Minibinder against a Nocardiaceae DUF305 domain protein: design notes by round

The target is a DUF305 domain-containing protein from Nocardiaceae, and the binder is a 64-residue minibinder. Poses and binding changes alike were computed with a structure prediction model; nothing was measured in the lab.

Target sequence: MDMGGQSTPSATTSAPARTGFNNADVSFLDMMYPHHSQAVDMARFVPSRSQNEQVRTLASGIMNAQAPEMQQISKLLQSFGKPAPVVGAQQMPGMPGMMSTEDMTALQGLSGKDFDRKWLQMMIDHHTGAITMANTELTSGANTDAIAFAKGIVAAQQTEIDQMRALLGSS

Starting binder sequence: PSAEDRQMARALRLVVEDLNERATDAFRKALRTGSPADIDLFKRTFASLIEYVGAYLEVLERMQ

Predicted starting complex, target first:
């Protein structure tokens, strides 16, 4: 009876903090997955429509970063005991920076310099929305891994925005 | 095939492999439980898998 209950240790460690999460972490990951899926779609439109080597290299880099990040998001949600996020046939209008079905269709109808300009503008808006969602996670999230992921998004996607703005200015 | 196409194929393959594993697990769980939530999870995961397989195959066709 006087066995002091073992206190649950404070859960924060440098290893995956899978037991320490809140609703903001879950909401961030649930929104970011379909948001990333759209960036992957936009990137895969580039090889057949753009002749600009810098745009093509940038699109490949975005897909190489964001496709594995989708796997990271799903593994984090699973570690919280949450359902895997869904992309299916659905766009989520109302998420910051998401393109409508009409925007995506219009983009796919372009080629050459018209495609490059529209793609760059759309991807800047899309990245800006991702940074908005990541900043909300940095303010309100609790999970160490989700917060680190959000920090990485802000840094990497701000760099990509700067590159895209430079490409727009030089075209 | 361009270096960009090869990089895109590798990236999409990772998503396809992850979704395939998740869809298999979700299917087995739906068969065990029959619950509406488990059935819905399988349906949504499988739809995502089909979309990404399509995207992956488009890149592979460009690499032909």
């Amino acid at each position: 009876m006087d066995m002091g209950g073992q206190s649950t240790p404070s859960a924060t460690t440098s290893a995956p903090a899978r037991t320490g999460f809140n609703n903001a972490d879950v909401s961030f990951l649930d929104m970011m997955y379909p948001h990333h899926s759209q960036a992957v779609d936009m990137a895969r439109f580039v090889p057949s429509r753009s002749q600009n080597e810098q745009v093509r290299t940038l699109a490949s880099g975005i897909m190489n970063a964001q496709a594995p990040e989708m796997q990271q998001i799903s593994k984090l949600l699973q570690s919280f005991g949450k359902p895997a996020p869904v992309v299916g046939a659905q766009q989520m209008p109302g998420m910051p920076g998401m393109m409508s079905t009409e925007d995506m269709t219009a983009l796919q109808g372009l080629s050459g310099k018209d495609f490059d300009r529209k793609w760059l503008q759309m991807m800047i808006d899309h990245h800006t929305g991702a940074i908005t969602m990541a900043n909300t996670e940095l303010t309100s999230g609790a999970n160490t891994d989700a917060i680190a992921f959000a920090k990485g998004i802000v840094a990497a996607q701000q760099t990509e925005i700067d590159q895209m703005r430079a490409l727009l200015g030089s075209s | 095939p361009s270096a960009e196409d090869r990089q895109m194929a590798r990236a999409l393959r990772l998503v396809v492999e992850d979704l395939n594993e998740r869809a298999t697990d979700a299917f087995r769980k739906a068969l065990r439980t029959g619950s509406p939530a488990d059935i819905d999870l399988f349906k949504r995961t499988f739809a995502s898998l089909i979309e990404y397989v399509g995207a992956y195959l488009e890149v592979l066709e460009r690499m032909q």

In the starting design, two binder helices lay against a mostly helical face of the target, with a target loop, P83 to G88, at one edge. Helix 1 supplied most of the contacts. Its M8, A11, L12, L14 and V15 formed a nonpolar stripe facing the target's M63, A67 and P68, with M8 also reaching R44, P47 and A59. Polar residues flanked the stripe: E4 and Q7 hydrogen-bonded to the target's T57 and S60, D18 to S74, and R22 to Y33 and the backbone of P85. Helix 2 added Y52, hydrogen-bonded to the target's S37, and E58, which formed a salt bridge with the target's R44. A55 touched that same arginine, S48 hydrogen-bonded to the backbone of V87, the binder's own R44 rested on V86, and R62 lay on P47.

Round 1. The replacements were L12I and R62F, made together on helix 1 and helix 2. The pair was disfavored by the calculation, and the starting design remained the best design so far. I12 still touched the target's M63, as L12 had. At position 62, the contact moved from P47 to S48. Phenylalanine gave up arginine's charge and sat beside a polar serine, which may have been a poor match, but the two changes cannot be separated.

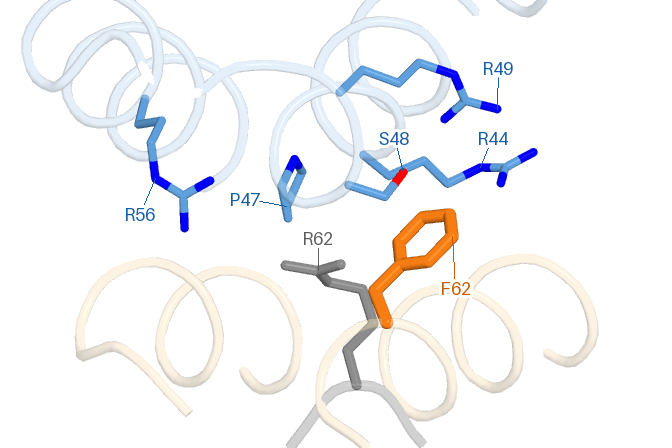
Close-up of R62F, with the old side chain in gray, the new one in orange and target residues including P47 and S48 in blue. Each close-up shows one of several predicted models, with close polar atoms joined by dashes; the description keeps to bonds found in a majority of the models.

Round 2. L12M was tried alone. Predicted binding was weaker than for the starting design, which was kept. M12 held on to the target's M63 and also reached its R44, and the binder's E51 gained a salt bridge with that arginine. Against this, M8 lost A59, R22 lost its hydrogen bond to Y33, and the binder's R44 came away from V86. The lost contacts around the edges may have outweighed the new ones.

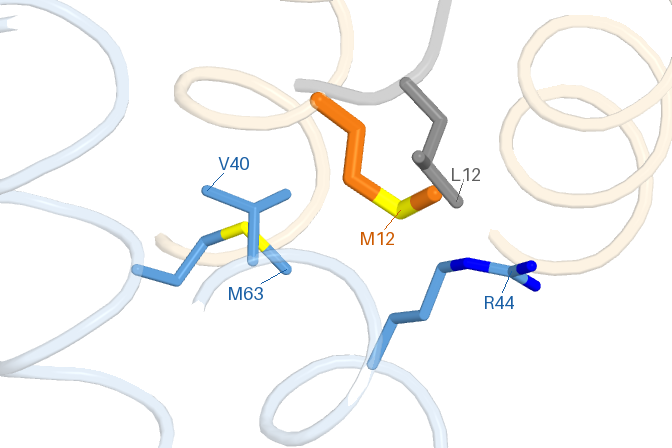
Close-up of L12M, with the target's V40, R44 and M63.

Round 3. This round joined L14F on helix 1 to R44E on helix 2. The double variant scored below the starting design, which stayed in place. F14 touched the target's A67, P68 and Q71, where L14 had met only P68. E44 had little contact left with V86, and elsewhere the salt bridge between the binder's E58 and the target's R44 was lost. A larger ring at 14 thus brought more contact without a better prediction, though R44E may account for some or all of the loss.

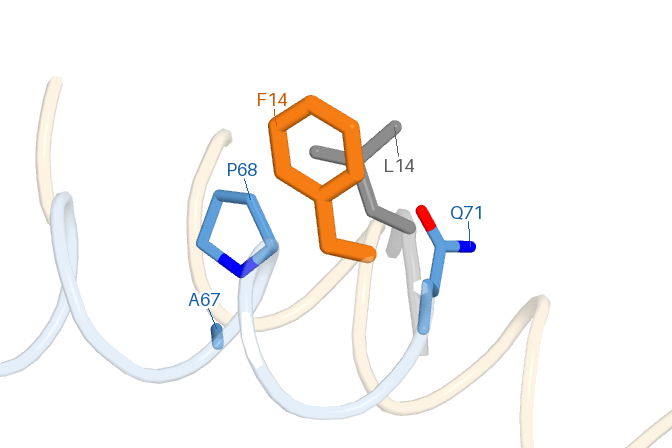
Close-up of L14F, with the target's A67, P68 and Q71.

Round 4. E4Q/Q7W changed two neighboring polar positions near the start of helix 1. Together they were predicted to weaken binding, so the starting design was carried on. Q4 shifted its hydrogen bond from T57 to the target's R56. W7 lost the hydrogen bond to S60 and instead lay against S60 and N64. One likely reason is that a bulky, mostly nonpolar indole suits these polar target residues less well than glutamine does. The round does not show which replacement mattered more.

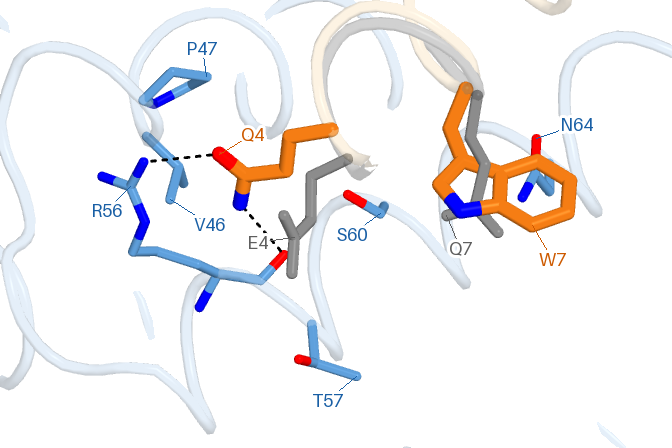
Close-up of E4Q and Q7W, with target residues including R56, T57, S60 and N64.

Round 5. A11K put a long, charged side chain in the middle of the helix 1 stripe. The calculation strongly disfavored it, and the starting design was retained. A11 had made a small nonpolar contact with the target's M63. With lysine there, the model could not place the binder reliably, so no new contacts can be read. The likely problem is lysine's size and charge where a small, uncharged residue had fitted.

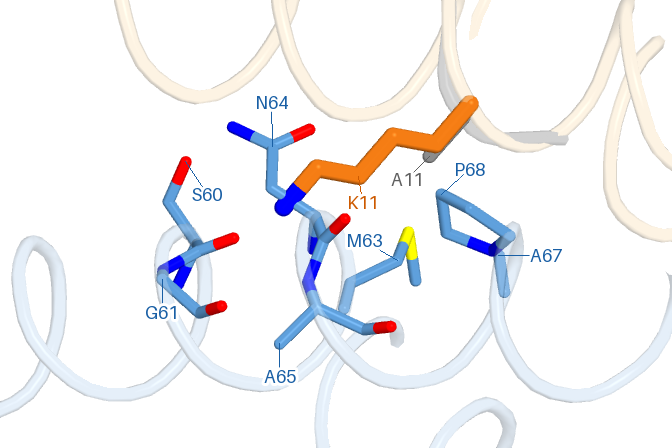
Close-up of A11K, laid onto the earlier design's pose, with target residues including M63, N64, A67 and P68.

Round 6. E51D shortened an acidic side chain on helix 2 while keeping its charge. Predicted binding was essentially unchanged, and the starting design stayed the reference. E51 had made no lasting contact. D51 formed a salt bridge with the target's R44 but also sat near the like-charged D41, while E58 lost its own salt bridge with R44. One acidic partner for that arginine seems to have been traded for another, which would fit the level result.

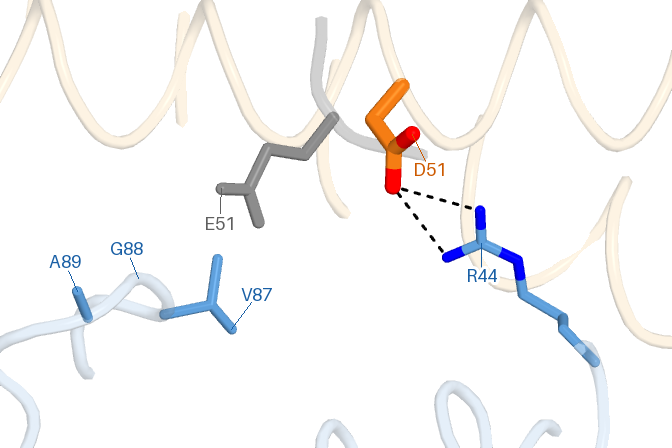
Close-up of E51D, with the target's R44, V87, G88 and A89.

Round 7. A11R was combined with A47L on helix 2. Predicted binding was sharply reduced, and the starting design was kept. A11 had touched the target's M63, while A47 had no steady target contact. Neither new side chain could be placed with any certainty. Arginine is large and charged, like the lysine of round 5, and may have failed for the same reason, but this pair alone cannot clear A47L.

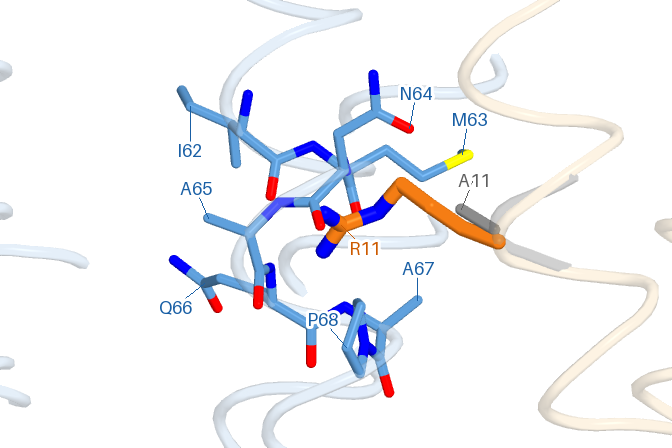
Close-up of A11R, laid onto the earlier design's pose, with target residues including M63, N64, A67 and P68.

Round 8. Y52E replaced an aromatic residue on helix 2 with an acid. It scored well below the starting design, which remained the best design so far. Y52 had hydrogen-bonded to the target's S37; the glutamate variant gave no dependable pose to compare. The change removed a large ring and brought a negative charge into a neighborhood that includes the target's D41, so repulsion is a plausible part of the loss.

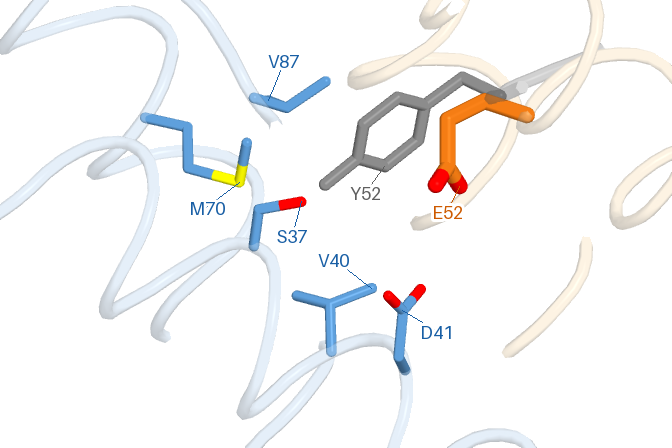
Close-up of Y52E, with the target's S37, V40, D41, M70 and V87.

Round 9. V15I lengthened a nonpolar side chain in the helix 1 stripe. It was strongly favored by the calculation and became the best design so far. V15 had touched the target's A67; I15 kept that contact and added V40. The extra carbon probably filled nonpolar space that valine had left open. As the only replacement in the round, it accounts for the whole predicted gain.

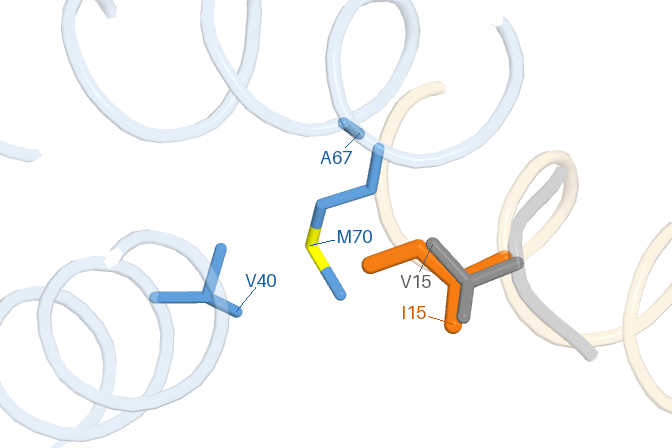
Close-up of V15I, with the target's V40, A67 and M70.

Round 10. R62A was made on the V15I design. Predicted binding was unchanged to within a small margin, and the V15I design was carried forward as it stood. R62 had lain against the target's P47 near the end of helix 2, and A62 made no steady contact at all. The contact with P47 therefore seems to contribute little to the prediction.

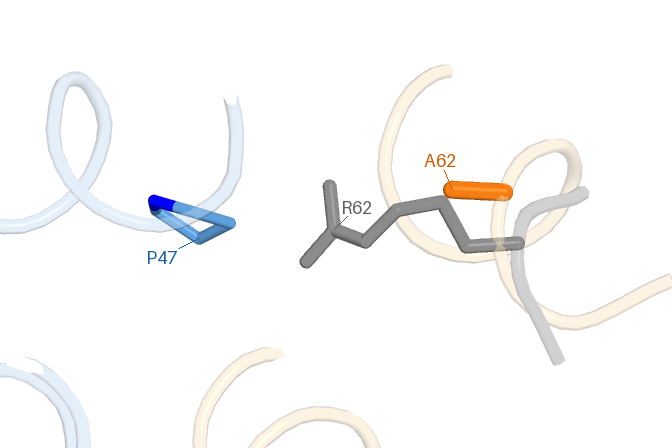
Close-up of R62A, with the target's P47.

Round 11. L14I and A55Y were introduced together, one on each helix. Predicted binding was stronger, and L14I/A55Y joined V15I in the best design so far. I14 kept the target's P68 and added Q71. Y55 touched the target's R44, as A55 had, but with a much larger aromatic surface, which can sit well against an arginine. L12 lost its contact with M63, and E51 no longer sat near the like-charged D41. The gain belongs to the pair, since neither replacement was tried alone.

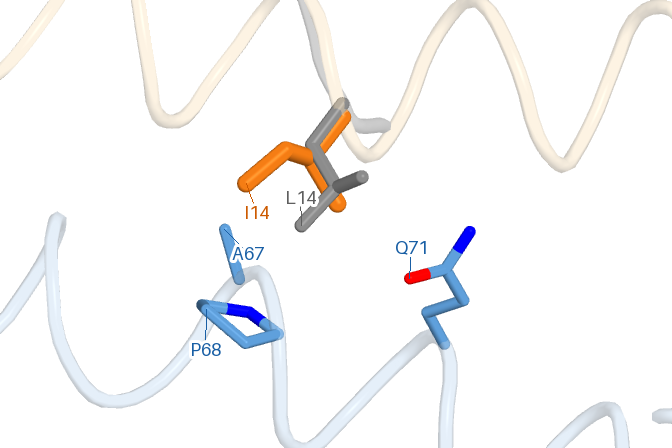
Close-up of L14I, with the target's A67, P68 and Q71.

Round 12. R22E/Y55R reversed a charge on helix 1 and replaced the new tyrosine on helix 2. The pair was predicted to weaken binding severely, and the round 11 design was kept. R22 had hydrogen-bonded to the target's Y33 and to the backbone of A84 and P85, while Y55 had covered the target's R44. No trustworthy pose came back for the variant. R55 would have set one positive charge near another, a likely source of trouble, but the loss of R22 may matter as much.

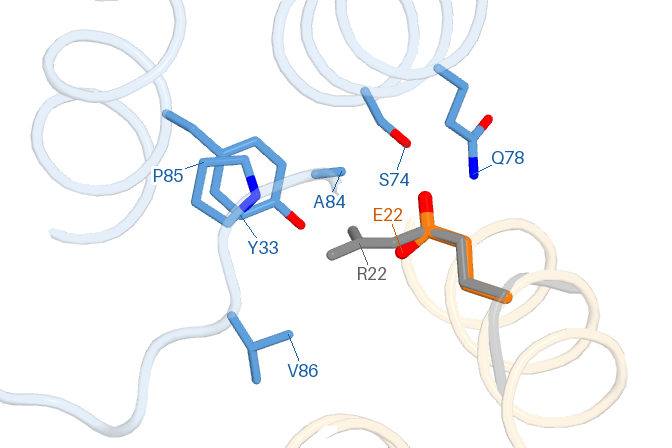
Close-up of R22E, laid onto the earlier design's pose, with target residues including Y33, A84 and P85.

Round 13. A11V and D18Y were both on helix 1. The calculation disfavored them by a wide margin, leaving the round 11 design in place. A11 had touched the target's M63, and D18 had hydrogen-bonded to S74 and lain against Q71. The variant's contacts could not be read with confidence. Tyrosine took away the aspartate's charge and added bulk, which may have upset this polar spot, though the valine could share the blame.

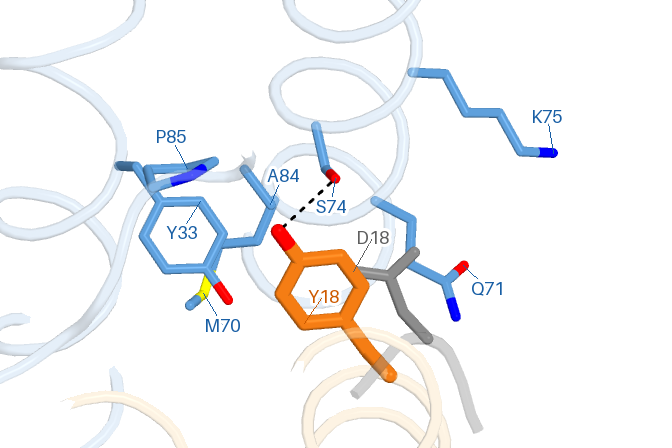
Close-up of D18Y, with target residues including Q71, S74 and K75.

Round 14. A11R was tried by itself on the round 11 design. It scored far below that design, which was retained. The small contact between A11 and the target's M63 was replaced by a side chain the model could not settle. Here arginine alone was enough to cause a large predicted loss, which again points to its size and charge.

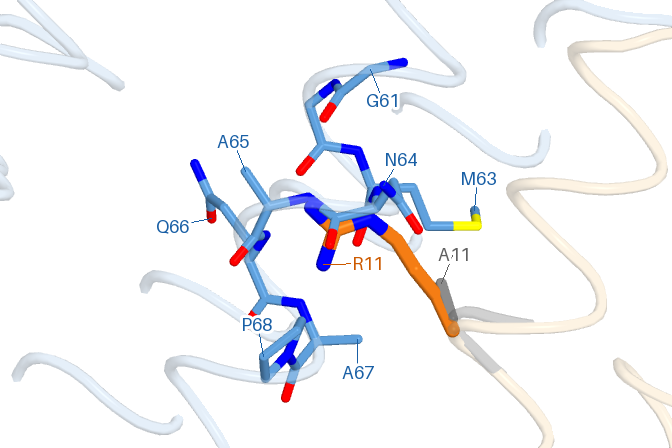
Close-up of A11R, laid onto the earlier design's pose, with target residues including M63, N64, A67 and P68.

Round 15. T45M/Y55S changed two helix 2 positions. Predicted binding was much weaker, and the round 11 design stayed on as the best. M45 gained contact with the target's V86, which T45 had hardly met. S55 still touched the target's R44 and hydrogen-bonded to it, but without the aromatic surface of Y55. Elsewhere, E21 lost its salt bridge with K75, R22 its hydrogen bond to the backbone of A84, and the binder's R44 its hold on V86. Those losses may explain much of the drop, but not which replacement caused it.

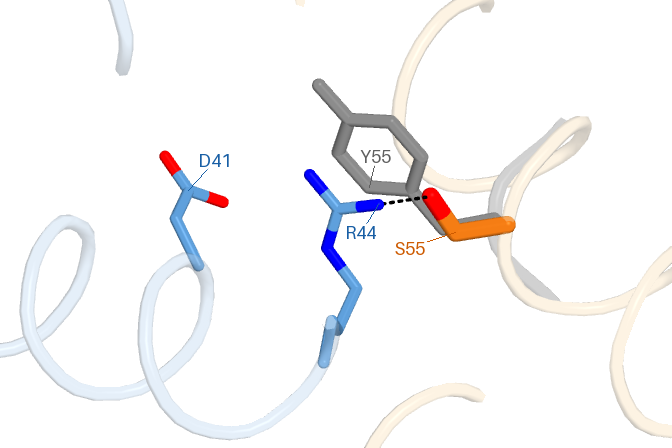
Close-up of Y55S, with the target's D41 and R44.

Round 16. L41K placed a charge on helix 2 near the target's loop. It was predicted to weaken binding, and the round 11 design was left as it was. L41 had only grazed P83 and V86. K41 rested on V86 and hydrogen-bonded to the backbone of A84, and L12 regained M63. On contacts alone the variant looks better, so they do not explain the result.

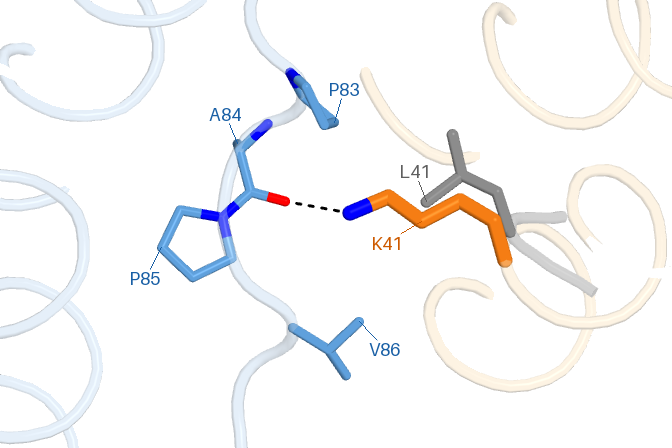
Close-up of L41K, with the target's P83, A84, P85 and V86.

The best design overall was the one from round 11, which carries V15I, L14I and A55Y. Its predicted binding is much stronger than that of the starting design.

Final binder sequence: PSAEDRQMARALRIIVEDLNERATDAFRKALRTGSPADIDLFKRTFASLIEYVGYYLEVLERMQ

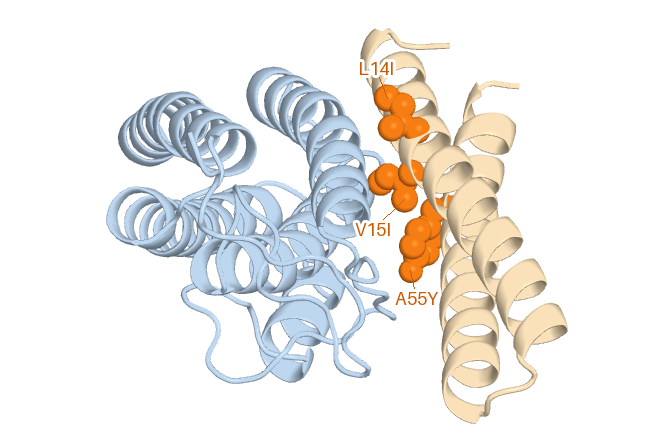
The whole final complex, with the target in pale blue, the binder in pale orange and the side chains that differ from the start, I14, I15 and Y55, as orange spheres.

What this target wants from a binder

The predictions favor a helix with a closely fitted nonpolar stripe against the target's V40, M63, A67, P68 and M70. Position 15 is the clearest case: isoleucine was strongly preferred to valine, and that change was tested alone. Position 11 should stay small and uncharged, because lysine and arginine each caused a large predicted loss on their own; valine was tried only beside D18Y and remains open. At 12, leucine is the safer choice, as methionine alone was weaker. At 14, isoleucine came with a gain and phenylalanine with a loss, but each had a partner replacement.

Around the stripe, the target offers polar and charged partners. The predictions favor keeping E4 and Q7 near T57 and S60, D18 near S74, and R22 near Y33 and the loop backbone at A84 and P85. The evidence for these four is weaker, since all were changed only in pairs.

On helix 2, tyrosine at 52 looks important, as glutamate alone brought a large predicted loss beside S37 and D41. At 55, an aromatic residue over the target's R44 is the best current choice, although tyrosine, arginine and serine were all tested alongside other changes. Leucine at 41 was preferred to lysine. Positions 51 and 62 look more forgiving: E51D and R62A each left the prediction about level.

The main things to avoid are long charged side chains at 11 and an acid at 52. Added contacts are also a poor guide by themselves: L12M and L41K both gained some and were still predicted to bind less well.